User: How can an antibody grip a surface where exposed hydrocarbon side chains lie among charged and polar groups, which are costly to bury without partners? The target is a bacterial DNA polymerase beta domain protein region.

Target sequence: MGIRELLDQQRSEILRIAAQHGAYNVRVFGSVARGEAQPDSDIDLLVELESSRSLLDRVALMQDLEDLLGIKVEVATEKGLQASIRDRILSEALPL

Starting antibody Fv: VH: EVQLVESGGGLVQPGGSLRLSCVASGFTISKYEMNWVRQAPGKGLEWLSYILSRGSFIYYADSVKGRFTISRDNAKNSMYLQMNSLRAEDTAVYYCVRIYFGFVERRVVYTDFSWGQGTLVTVSS VL: DIVMTQSPLSLPVTPGEPASISCRSSQSLHSGGRDLLDWYLQKPGQSPQLLIYLASNRASGVPDRFSGSGSGTDFTLKISRVEAEDVGVYYCMQLNDHLTFGQGTRLEIK

A model of the two together, with the target as the first chain:
């Protein structure tokens, strides 16, 4: 099963887990979003966090999604994007 | 035992370059966000950079942005800091730092930070 | 960035007497039912060592004379009876975003 197919299959559960950690506007970027994913590719997600949430919520969300999907997941926040890469990531990011 | 060992410090002239290494043992670096922190002689601690567990995002303090590059090689259980265009104010002990959070039922119940012993960088003519 | 302000910056203490160090953050560190503030001691010539995590929990091997309290934006580290081995610089550090540190409090024996 391809990574994009797995994300489509698990979409509702991913969004439910994200909401539990105060994460919304969940998007995929990187090789999966570009259609370049390999079997060993990681999943890169971009989220927004509620203002009361912290680094700990991002780490916990990442761990929960890795447990759900069985694939390494990195979670970045829009607030945390460095200016030099921000436009590229936002332009390639696709909603779940 | 968790250990972090920094190396690569030394004396360098202004405008020069150094590459710092941090080798981890007792744990697998690929599961952790890693940081560089420095301390100038007689001064407080200054955070410099962190790198996500897979390296997809890297963050720098303004004081080093554009001059320093953090990287990791998870296969070698190592992290690096490439320092270019060094200035006298970069003279400091440089630490690598691992962050660990212990969770129970999605709540943090424990935090732990592991620090290396540090490596001294002296930038002087 | 979250600014961490410590007071006092210098703390001369007579051995056997109590000491208290204050840390204030520019915004609340309360998140998920916890206060995301740690306390470190850097003894002379050593790397920093964790004393208190999440505002009030003693790290493993830290003596009972160290205690942390506070919430939100105001935090306190107390040493009930200062010993000679407690000399060093104490830092508070926030975990809410990337790391930021207080300026440090240098504890010295008078």
């Amino acid at each position: 099963m391809g990574i994009r197919e797995l994300l489509d299959q698990q979409r509702s559960e991913i969004l439910r887990i994200a909401a539990q950690h105060g994460a919304y506007n969940v998007r995929v970027f990187g090789s999966v979003a570009r259609g370049e994913a390999q079997p060993d590719s990681d999943i890169d997600l971009l989220v927004e966090l509620e203002s009361s949430r912290s680094l700990l919520d991002r780490v916990a969300l990442m761990q929960d999604l890795e447990d759900l999907l069985g694939i390494k997941v990195e979670v970045a926040t829009e607030k945390g994007l460095q200016a030099s890469i921000r436009d590229r990531i936002l332009s390639e990011a696709l909603p779940l | 035992e968790v250990q972090l060992v920094e190396s690569g410090g030394g004396l360098v002239q202004p405008g020069g370059s150094l590459r710092l290494s941090c080798v981890a043992s007792g744990f697998t670096i690929s599961k952790y966000e890693m940081n560089w922190v420095r301390q100038a002689p007689g001064k407080g601690l200054e955070w410099l950079s962190y790198i996500l567990s897979r390296g997809s995002f890297i963050y720098y303090a303004d004081s080093v942005k554009g001059r320093f590059t953090i990287s990791r090689d998870n296969a070698k259980n190592s992290m690096y800091l490439q320092m270019n265009s060094l200035r006298a104010e970069d003279t400091a002990v440089y630490y690598c730092v691992r962050i660990y959070f212990g969770f129970v039922e999605r709540r943090v119940v424990y935090t732990d930070f592991s620090w290396g012993q540090g490596t001294l960088v002296t930038v002087s003519s | 960035d979250i600014v961490m302000t410590q007071s006092p910056l210098s703390l001369p203490v007579t051995p056997g007497e109590p000491a208290s160090i204050s840390c204030r953050s520019s915004q609340s560190l309360h998140s998920g039912g916890r206060d995301l503030l740690d306390w470190y001691l850097q003894k002379p010539g050593q790397s920093p060592q964790l004393l208190i995590y999440l505002a009030s929990n003693r790290a493993s091997g830290v003596p009972d004379r160290f205690s942390g309290s506070g919430s939100g934006t105001d935090f306190t580290l107390k040493i009930s009876r200062v010993e000679a081995e407690d000399v060093g610089v104490y830092y508070c550090m926030q975990l809410n975003d990337h790391l930021t540190f207080g300026q440090g409090t240098r504890l010295e024996i008078k």

Model: It has to cover the greasy parts while replacing the hydrogen bonds that polar groups make with water. The structures and binding outcomes here are all predictions, with no measurements behind them. Numbering runs sequentially along each chain rather than by an antibody scheme. Antibody residues are marked heavy or light, and unmarked residues belong to the target. Each step is compared with the parent, the best design so far.

User: What do heavy S30T and light N96F do?

Model: The modelled interaction gets stronger, and this variant becomes the parent. The starting antibody has no reliable placement on the target. Now light Phe96 in CDR-L3 lies against Ser52 and Ser54, with a backbone-to-backbone hydrogen bond to Leu55, while heavy Thr30 in CDR-H1 makes no lasting contact. The ring is a plausible contributor, but the two mutations are not separated.

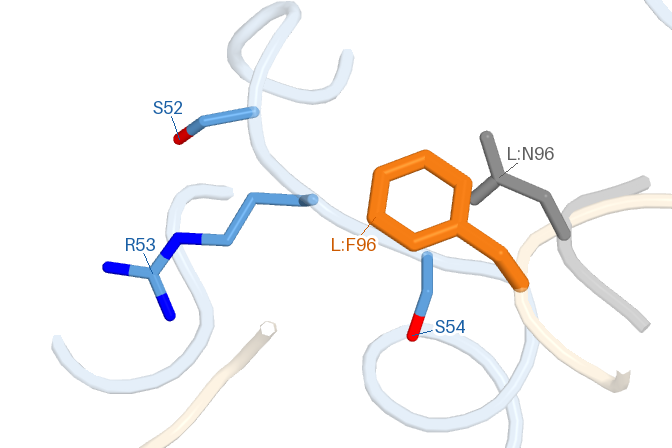
Light N96F beside target Ser52, Arg53 and Ser54, with the old side chain gray, the new one orange and target residues blue. Only one of the repeated predictions is pictured each time, with dashes for its possible hydrogen bonds; the text counts only contacts that most of the models share.

User: What about light D97I?

Model: The modelled interaction is about the same, so the parent stays. Light Asp97 in CDR-L3 only grazes Leu55, and isoleucine finds no steady partner, so its added hydrocarbon seems to go unused.

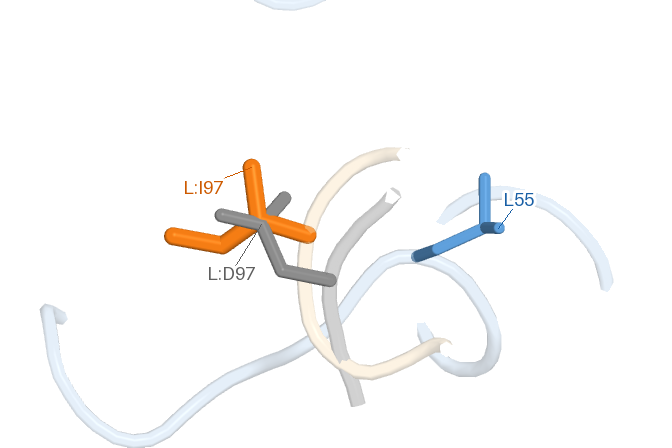
Light D97I with target Leu55.

User: And heavy L52E with heavy R106K?

Model: Together they make the modelled interaction weaker and are dropped. In the parent, heavy Leu52 in CDR-H2 rests on Glu74, while heavy Arg106 in CDR-H3 hydrogen-bonds to Gln20, touches Asp64 and sits near the like-charged Arg16. The variant cannot be placed with confidence. A new carboxylate beside Glu74 could be repelled, though either mutation may be responsible.

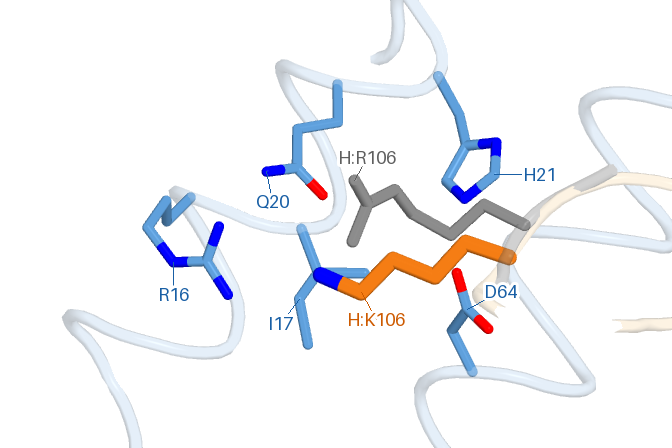
Heavy R106K, laid onto the parent's pose, near target Arg16, Gln20 and Asp64.

User: How does heavy K31D fare?

Model: It gives a stronger modelled interaction and is carried forward. Neither side chain at this CDR-H1 position contacts the target steadily, but CDR-H2 rearranges. Heavy Arg54 switches its salt bridge from Asp42 to Glu66, the heavy Gly55 backbone bonds to Glu74, and heavy Ser56 bonds to Asp44. Heavy Phe101 also leaves Val59. Reversing a positive charge near Lys72 may help, although no direct contact explains the gain.

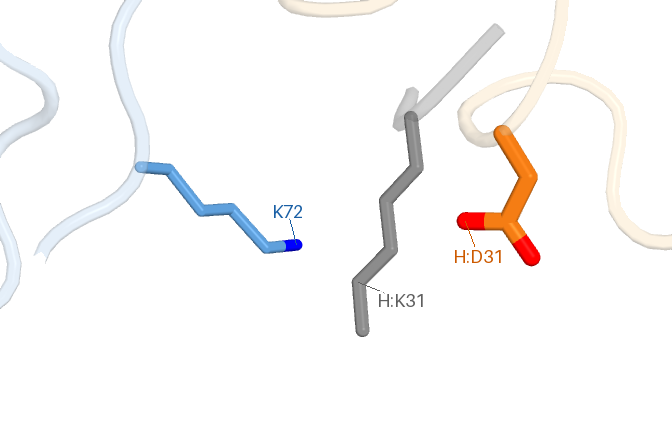
Heavy K31D with target Lys72.

User: What happens with light S31R?

Model: The modelled interaction gets much weaker, and serine stays. Light Ser31 in CDR-L1 hydrogen-bonds to Ser54, whereas the arginine variant has no dependable pose. A spot that suits a small hydroxyl probably cannot accommodate a long, charged side chain.

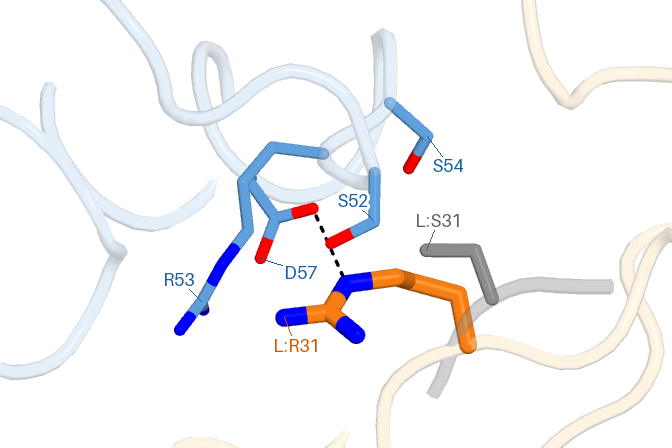
Light S31R with target Ser52, Arg53, Ser54 and Asp57.

User: And heavy F103R?

Model: This leaves the modelled interaction essentially level and is not kept. Heavy Phe103 in CDR-H3 covers Val59 and Gln63 on a target helix. Arginine gives up Val59, hydrogen-bonds to Gln63 and forms salt bridges with Asp64 and Asp67, while polar contacts shift in the other heavy loops. The new charge pairs may only repay the lost hydrophobic contact and the cost of shedding water.

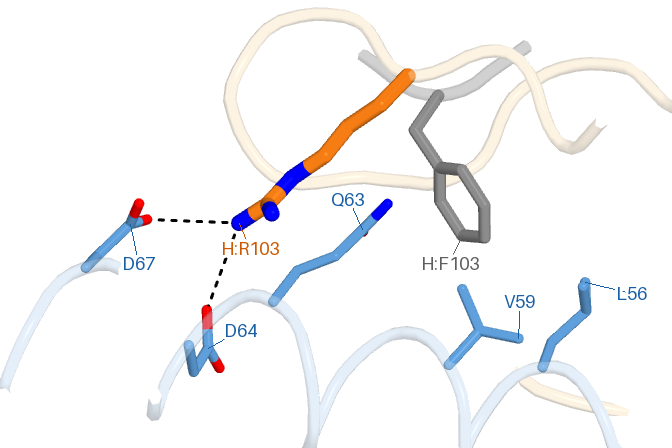
Heavy F103R with target Val59, Gln63, Asp64 and Asp67.

User: What comes of heavy T30S with light F96N?

Model: Restoring these starting residues makes the modelled interaction weaker, so the parent stands. Light Asn96 keeps the backbone bond to Leu55 but lacks the ring's packing across Ser52, Arg53 and Ser54. Heavy Ser30 merely brushes Lys72. This suggests that covering the target loop matters beyond the backbone bond, though again both positions change together.

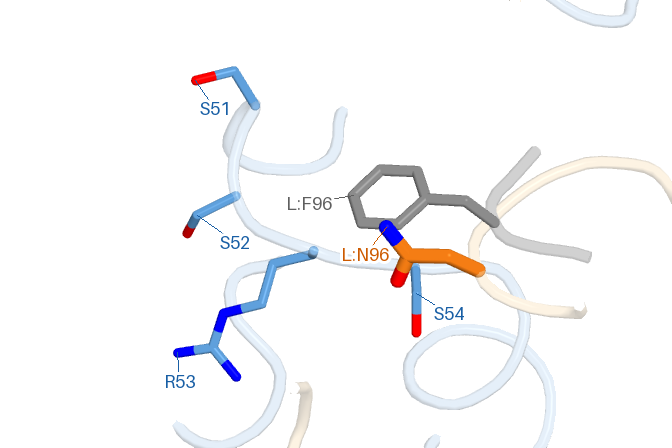
Light F96N with target Ser51, Ser52, Arg53 and Ser54.

User: How about heavy I58A with light L36V?

Model: The modelled interaction gets stronger, and both mutations join the parent. In CDR-H2, heavy Ile58 skims Gln82 and its alanine replacement skims Gly80. In CDR-L1, light Val36 sits against Leu56 just as leucine does. Elsewhere, heavy Asp31 pairs with Lys72, heavy Leu52 reaches Ala76, and heavy Arg54 releases Glu66. A backbone bond to Glu74 passes from heavy Gly55 to heavy Ser53. Smaller side chains may let the loops settle better, but neither mutation can be credited alone.

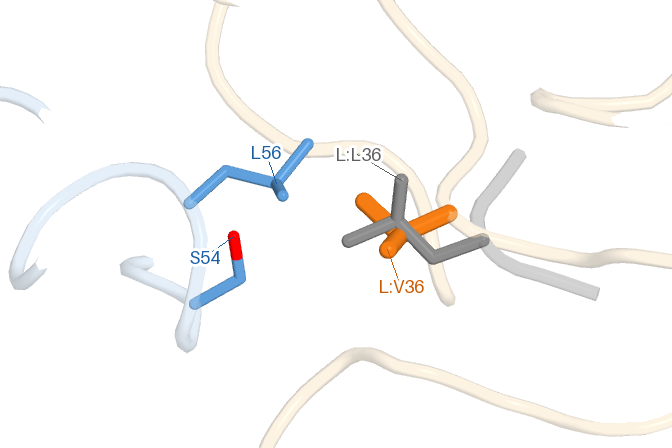
Light L36V with target Ser54 and Leu56.

User: What does heavy Y59T do?

Model: A weaker modelled interaction results, so tyrosine is retained. Heavy Tyr59 in CDR-H2 lies against Gly80 and hydrogen-bonds to Thr77, including its backbone. Threonine bonds to the Gly80 backbone instead, and heavy Leu52 loses Ala76. The shorter residue apparently cannot supply both the ring's surface and the hydroxyl's reach, and new CDR-L3 contacts do not seem to compensate.

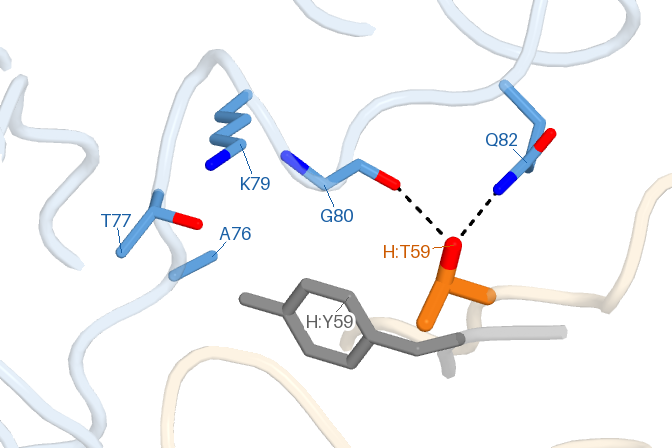
Heavy Y59T with target Ala76, Thr77 and Gly80.

User: And light D97V?

Model: Here the modelled interaction gets weaker, and the mutation is discarded. In this parent, light Asp97 forms a salt bridge with Lys79. Valine offers only a glancing touch on Leu55, and CDR-H2 loses hydrogen bonds to Glu74 and Thr77. The earlier isoleucine has no such bridge to break in its own parent, which may explain why similar mutations fare differently.

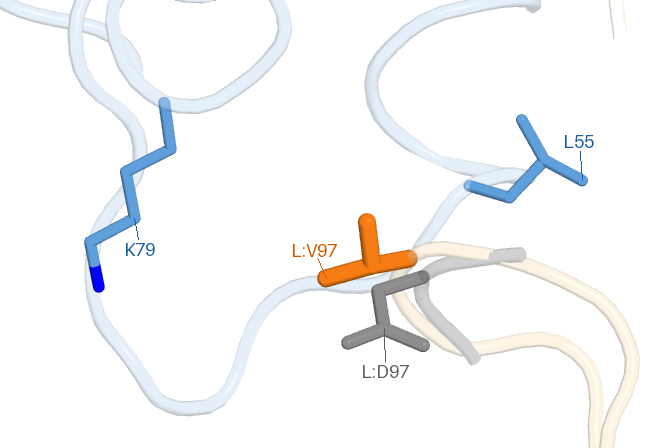
Light D97V with target Leu55 and Lys79.

User: What about heavy S56Y with light L95N?

Model: The pair yields a weaker modelled interaction and is set aside. Heavy Ser56 holds Glu74 through both backbone and side chain. Tyrosine instead meets Ile85 and makes a backbone bond with Gln82, as its neighbours move onto Gly80. Light Leu95 has only slight contact with Leu55, and asparagine adds a faint touch on Ser54. The bulky ring may pull CDR-H2 out of register, though the light mutation could contribute.

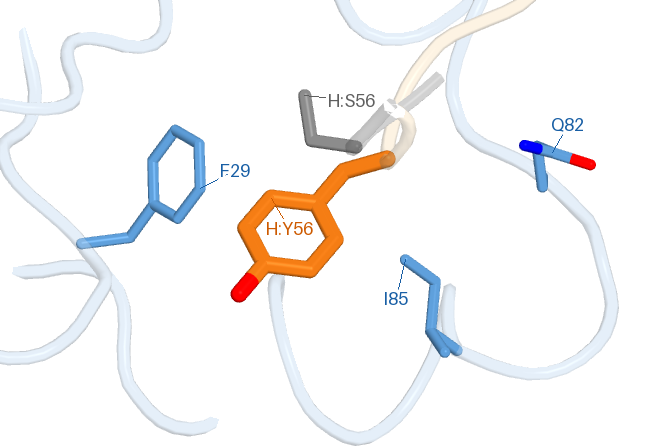
Heavy S56Y, with the parent laid onto the new pose, near target Phe29, Gln82 and Ile85.

User: How do heavy S56A and heavy Y59A fare?

Model: The modelled interaction again gets weaker, and neither is kept. Heavy Ala56 loses the bonds to Glu74 and only brushes Phe29, Asp44 and Ile89. Heavy Ala59 still meets Gly80 but no longer bonds to Thr77. Removing both hydroxyls probably costs more than the new contacts nearby return, though each one's share is unknown.

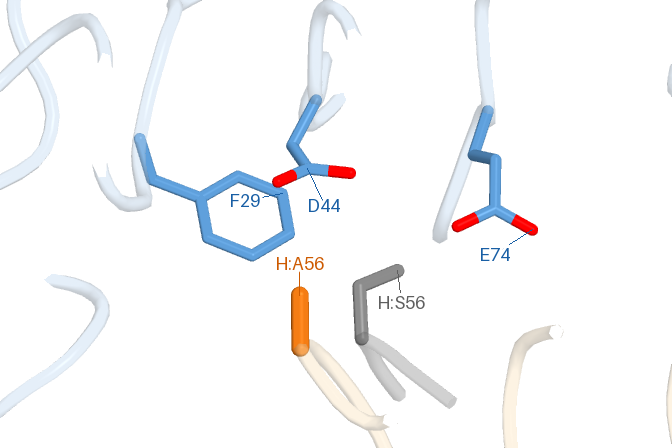
Heavy S56A with target Phe29, Asp44 and Glu74.

User: What follows from heavy F101L with heavy R106K?

Model: The modelled interaction hardly changes, and the parent remains. Heavy Phe101 in CDR-H3 spans Leu55, Leu56 and Val59, and leucine still covers the latter two. Heavy Lys106 leans on Asp64, which arginine only grazes here. Both swaps preserve chemical character. Tolerance of lysine also points toward heavy L52E as the earlier problem, although the background differs.

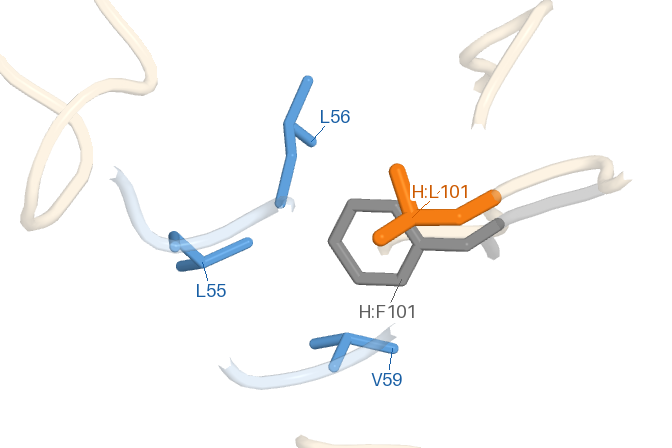
Heavy F101L with target Leu55, Leu56 and Val59.

User: And light S31Y with light R34H?

Model: They make the modelled interaction weaker and are left behind. Light Ser31 hydrogen-bonds to Ser54, Asp57 and the Ser52 backbone, and tyrosine trades that network for packing against Leu56. Light His34 loses arginine's marginal touch on Leu56, and CDR-H2 shifts too. Taken with light S31R, this suggests that light position 31 prefers a small polar residue.

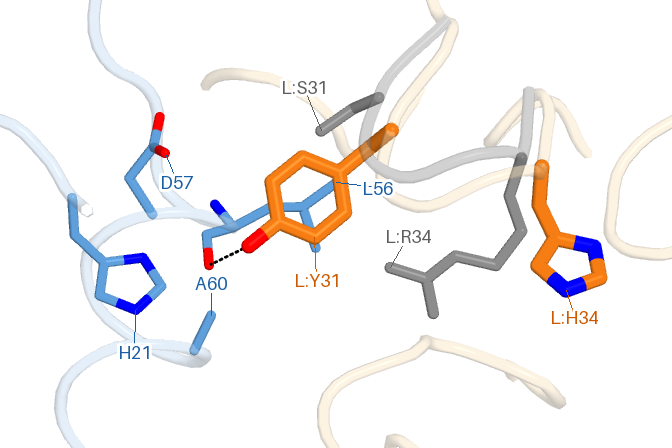
Light S31Y and R34H, with the parent laid onto the new pose, near target His21, Leu56, Asp57 and Ala60.

User: What do heavy Y50F and heavy F103M do?

Model: The modelled interaction holds roughly steady, so the parent is unchanged. Either ring at heavy position 50 in CDR-H2 scarcely reaches Arg58. Heavy Met103 keeps Gln63 but gives up Val59 and Ala60, and heavy Asp31 loses its bridge to Lys72. The contacts do not show why these losses cost so little.

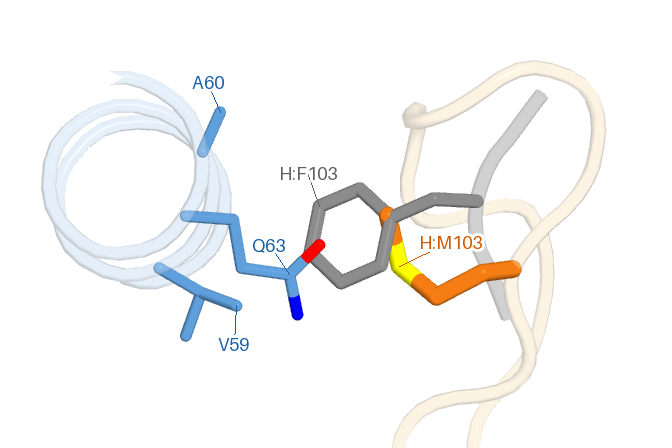
Heavy F103M with target Val59, Ala60 and Gln63.

User: How about heavy V108W with light F96L?

Model: With these the modelled interaction gets weaker, and both are dropped. Heavy Trp108 in CDR-H3 meets Leu56 as valine does, gaining no new partner for its bulk. Light Leu96 retains Ser54 and the backbone bond to Leu55 but loses Ser52 and Arg53. That fits a preference for a broad ring there, although crowding by tryptophan is also possible.

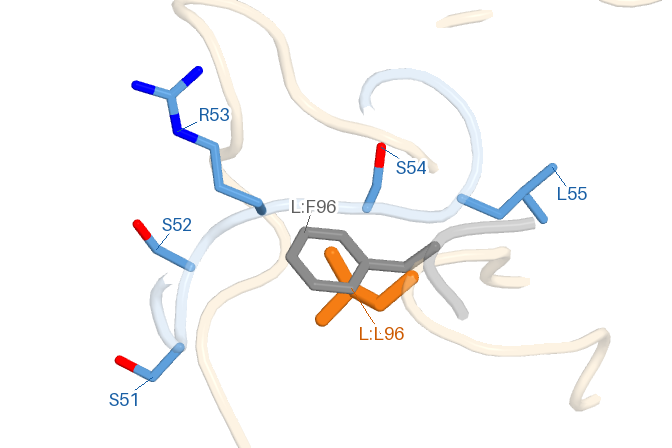
Light F96L with target Ser52, Arg53, Ser54 and Leu55.

User: What happens with light H98F?

Model: The modelled interaction gets stronger, making this the new parent. Light His98 in CDR-L3 has no stable target contact, and phenylalanine only just reaches Leu55. However, heavy Tyr50 now presses against Leu55 and hydrogen-bonds to Arg58, while light Ser31 loses its bond to Ser54. The benefit may be indirect, with the more hydrophobic ring helping to position heavy Tyr50.

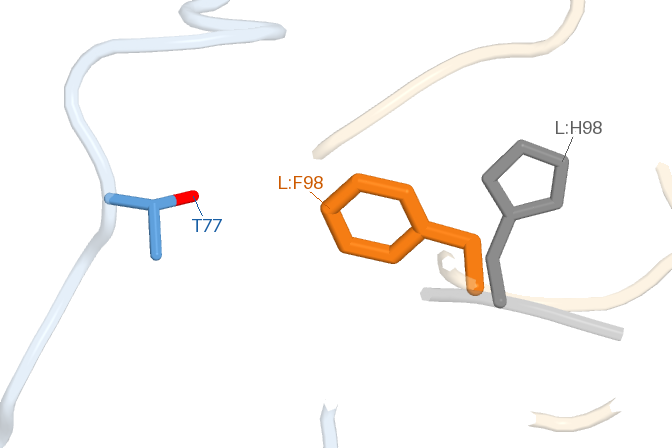
Light H98F with target Thr77.

User: Where does that leave the design?

Model: That variant is the best overall, with a far stronger modelled interaction than the start and a confidently predicted interface. It carries heavy S30T, K31D and I58A, and light L36V, N96F and H98F.

Final sequences: VH: EVQLVESGGGLVQPGGSLRLSCVASGFTITDYEMNWVRQAPGKGLEWLSYILSRGSFAYYADSVKGRFTISRDNAKNSMYLQMNSLRAEDTAVYYCVRIYFGFVERRVVYTDFSWGQGTLVTVSS VL: DIVMTQSPLSLPVTPGEPASISCRSSQSLHSGGRDVLDWYLQKPGQSPQLLIYLASNRASGVPDRFSGSGSGTDFTLKISRVEAEDVGVYYCMQLFDFLTFGQGTRLEIK

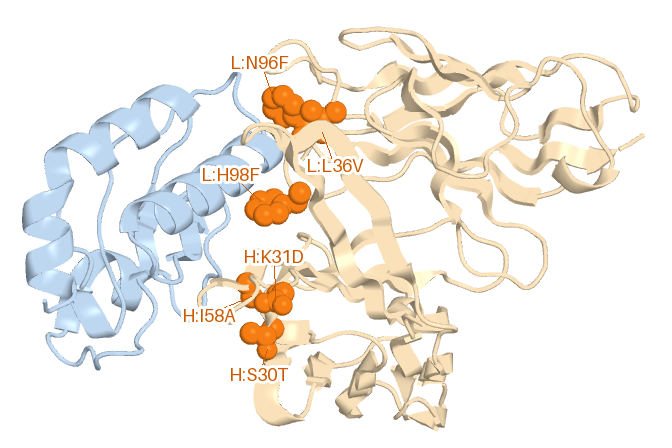
The whole final complex, with the target pale blue, the antibody pale orange and side chains that differ from the start as orange spheres.

User: What does this target want from a binder?

Model: The predictions favor hydrophobic cover over the helical Leu55, Leu56 and Val59, supplied by heavy Tyr50, heavy Phe101, heavy Val108, light Val36 and light Leu95. Beside that patch, they favor an aromatic ring at light 96 across Ser52 to Ser54, and a small hydrogen-bonding residue at light 31. Arg58 finds polar partners in heavy Glu33 and heavy Tyr50.

Along the strand from Glu74 to Thr77, the favored design has heavy Leu52 for packing, heavy Ser53 and heavy Ser56 bonding to Glu74, and heavy Tyr59 reaching Thr77. Heavy Arg54 pairs with Asp42, and heavy Arg106 with Asp64. Heavy 103 is more permissive, accepting arginine or methionine with no predicted gain.

The predictions argue against bulk at light 31, shortening heavy Tyr59, and replacing light Asp97 when it pairs with Lys79. Less certainly, because they come from paired mutations, they also disfavor an acid at heavy 52 and large rings at heavy 56 or heavy 108.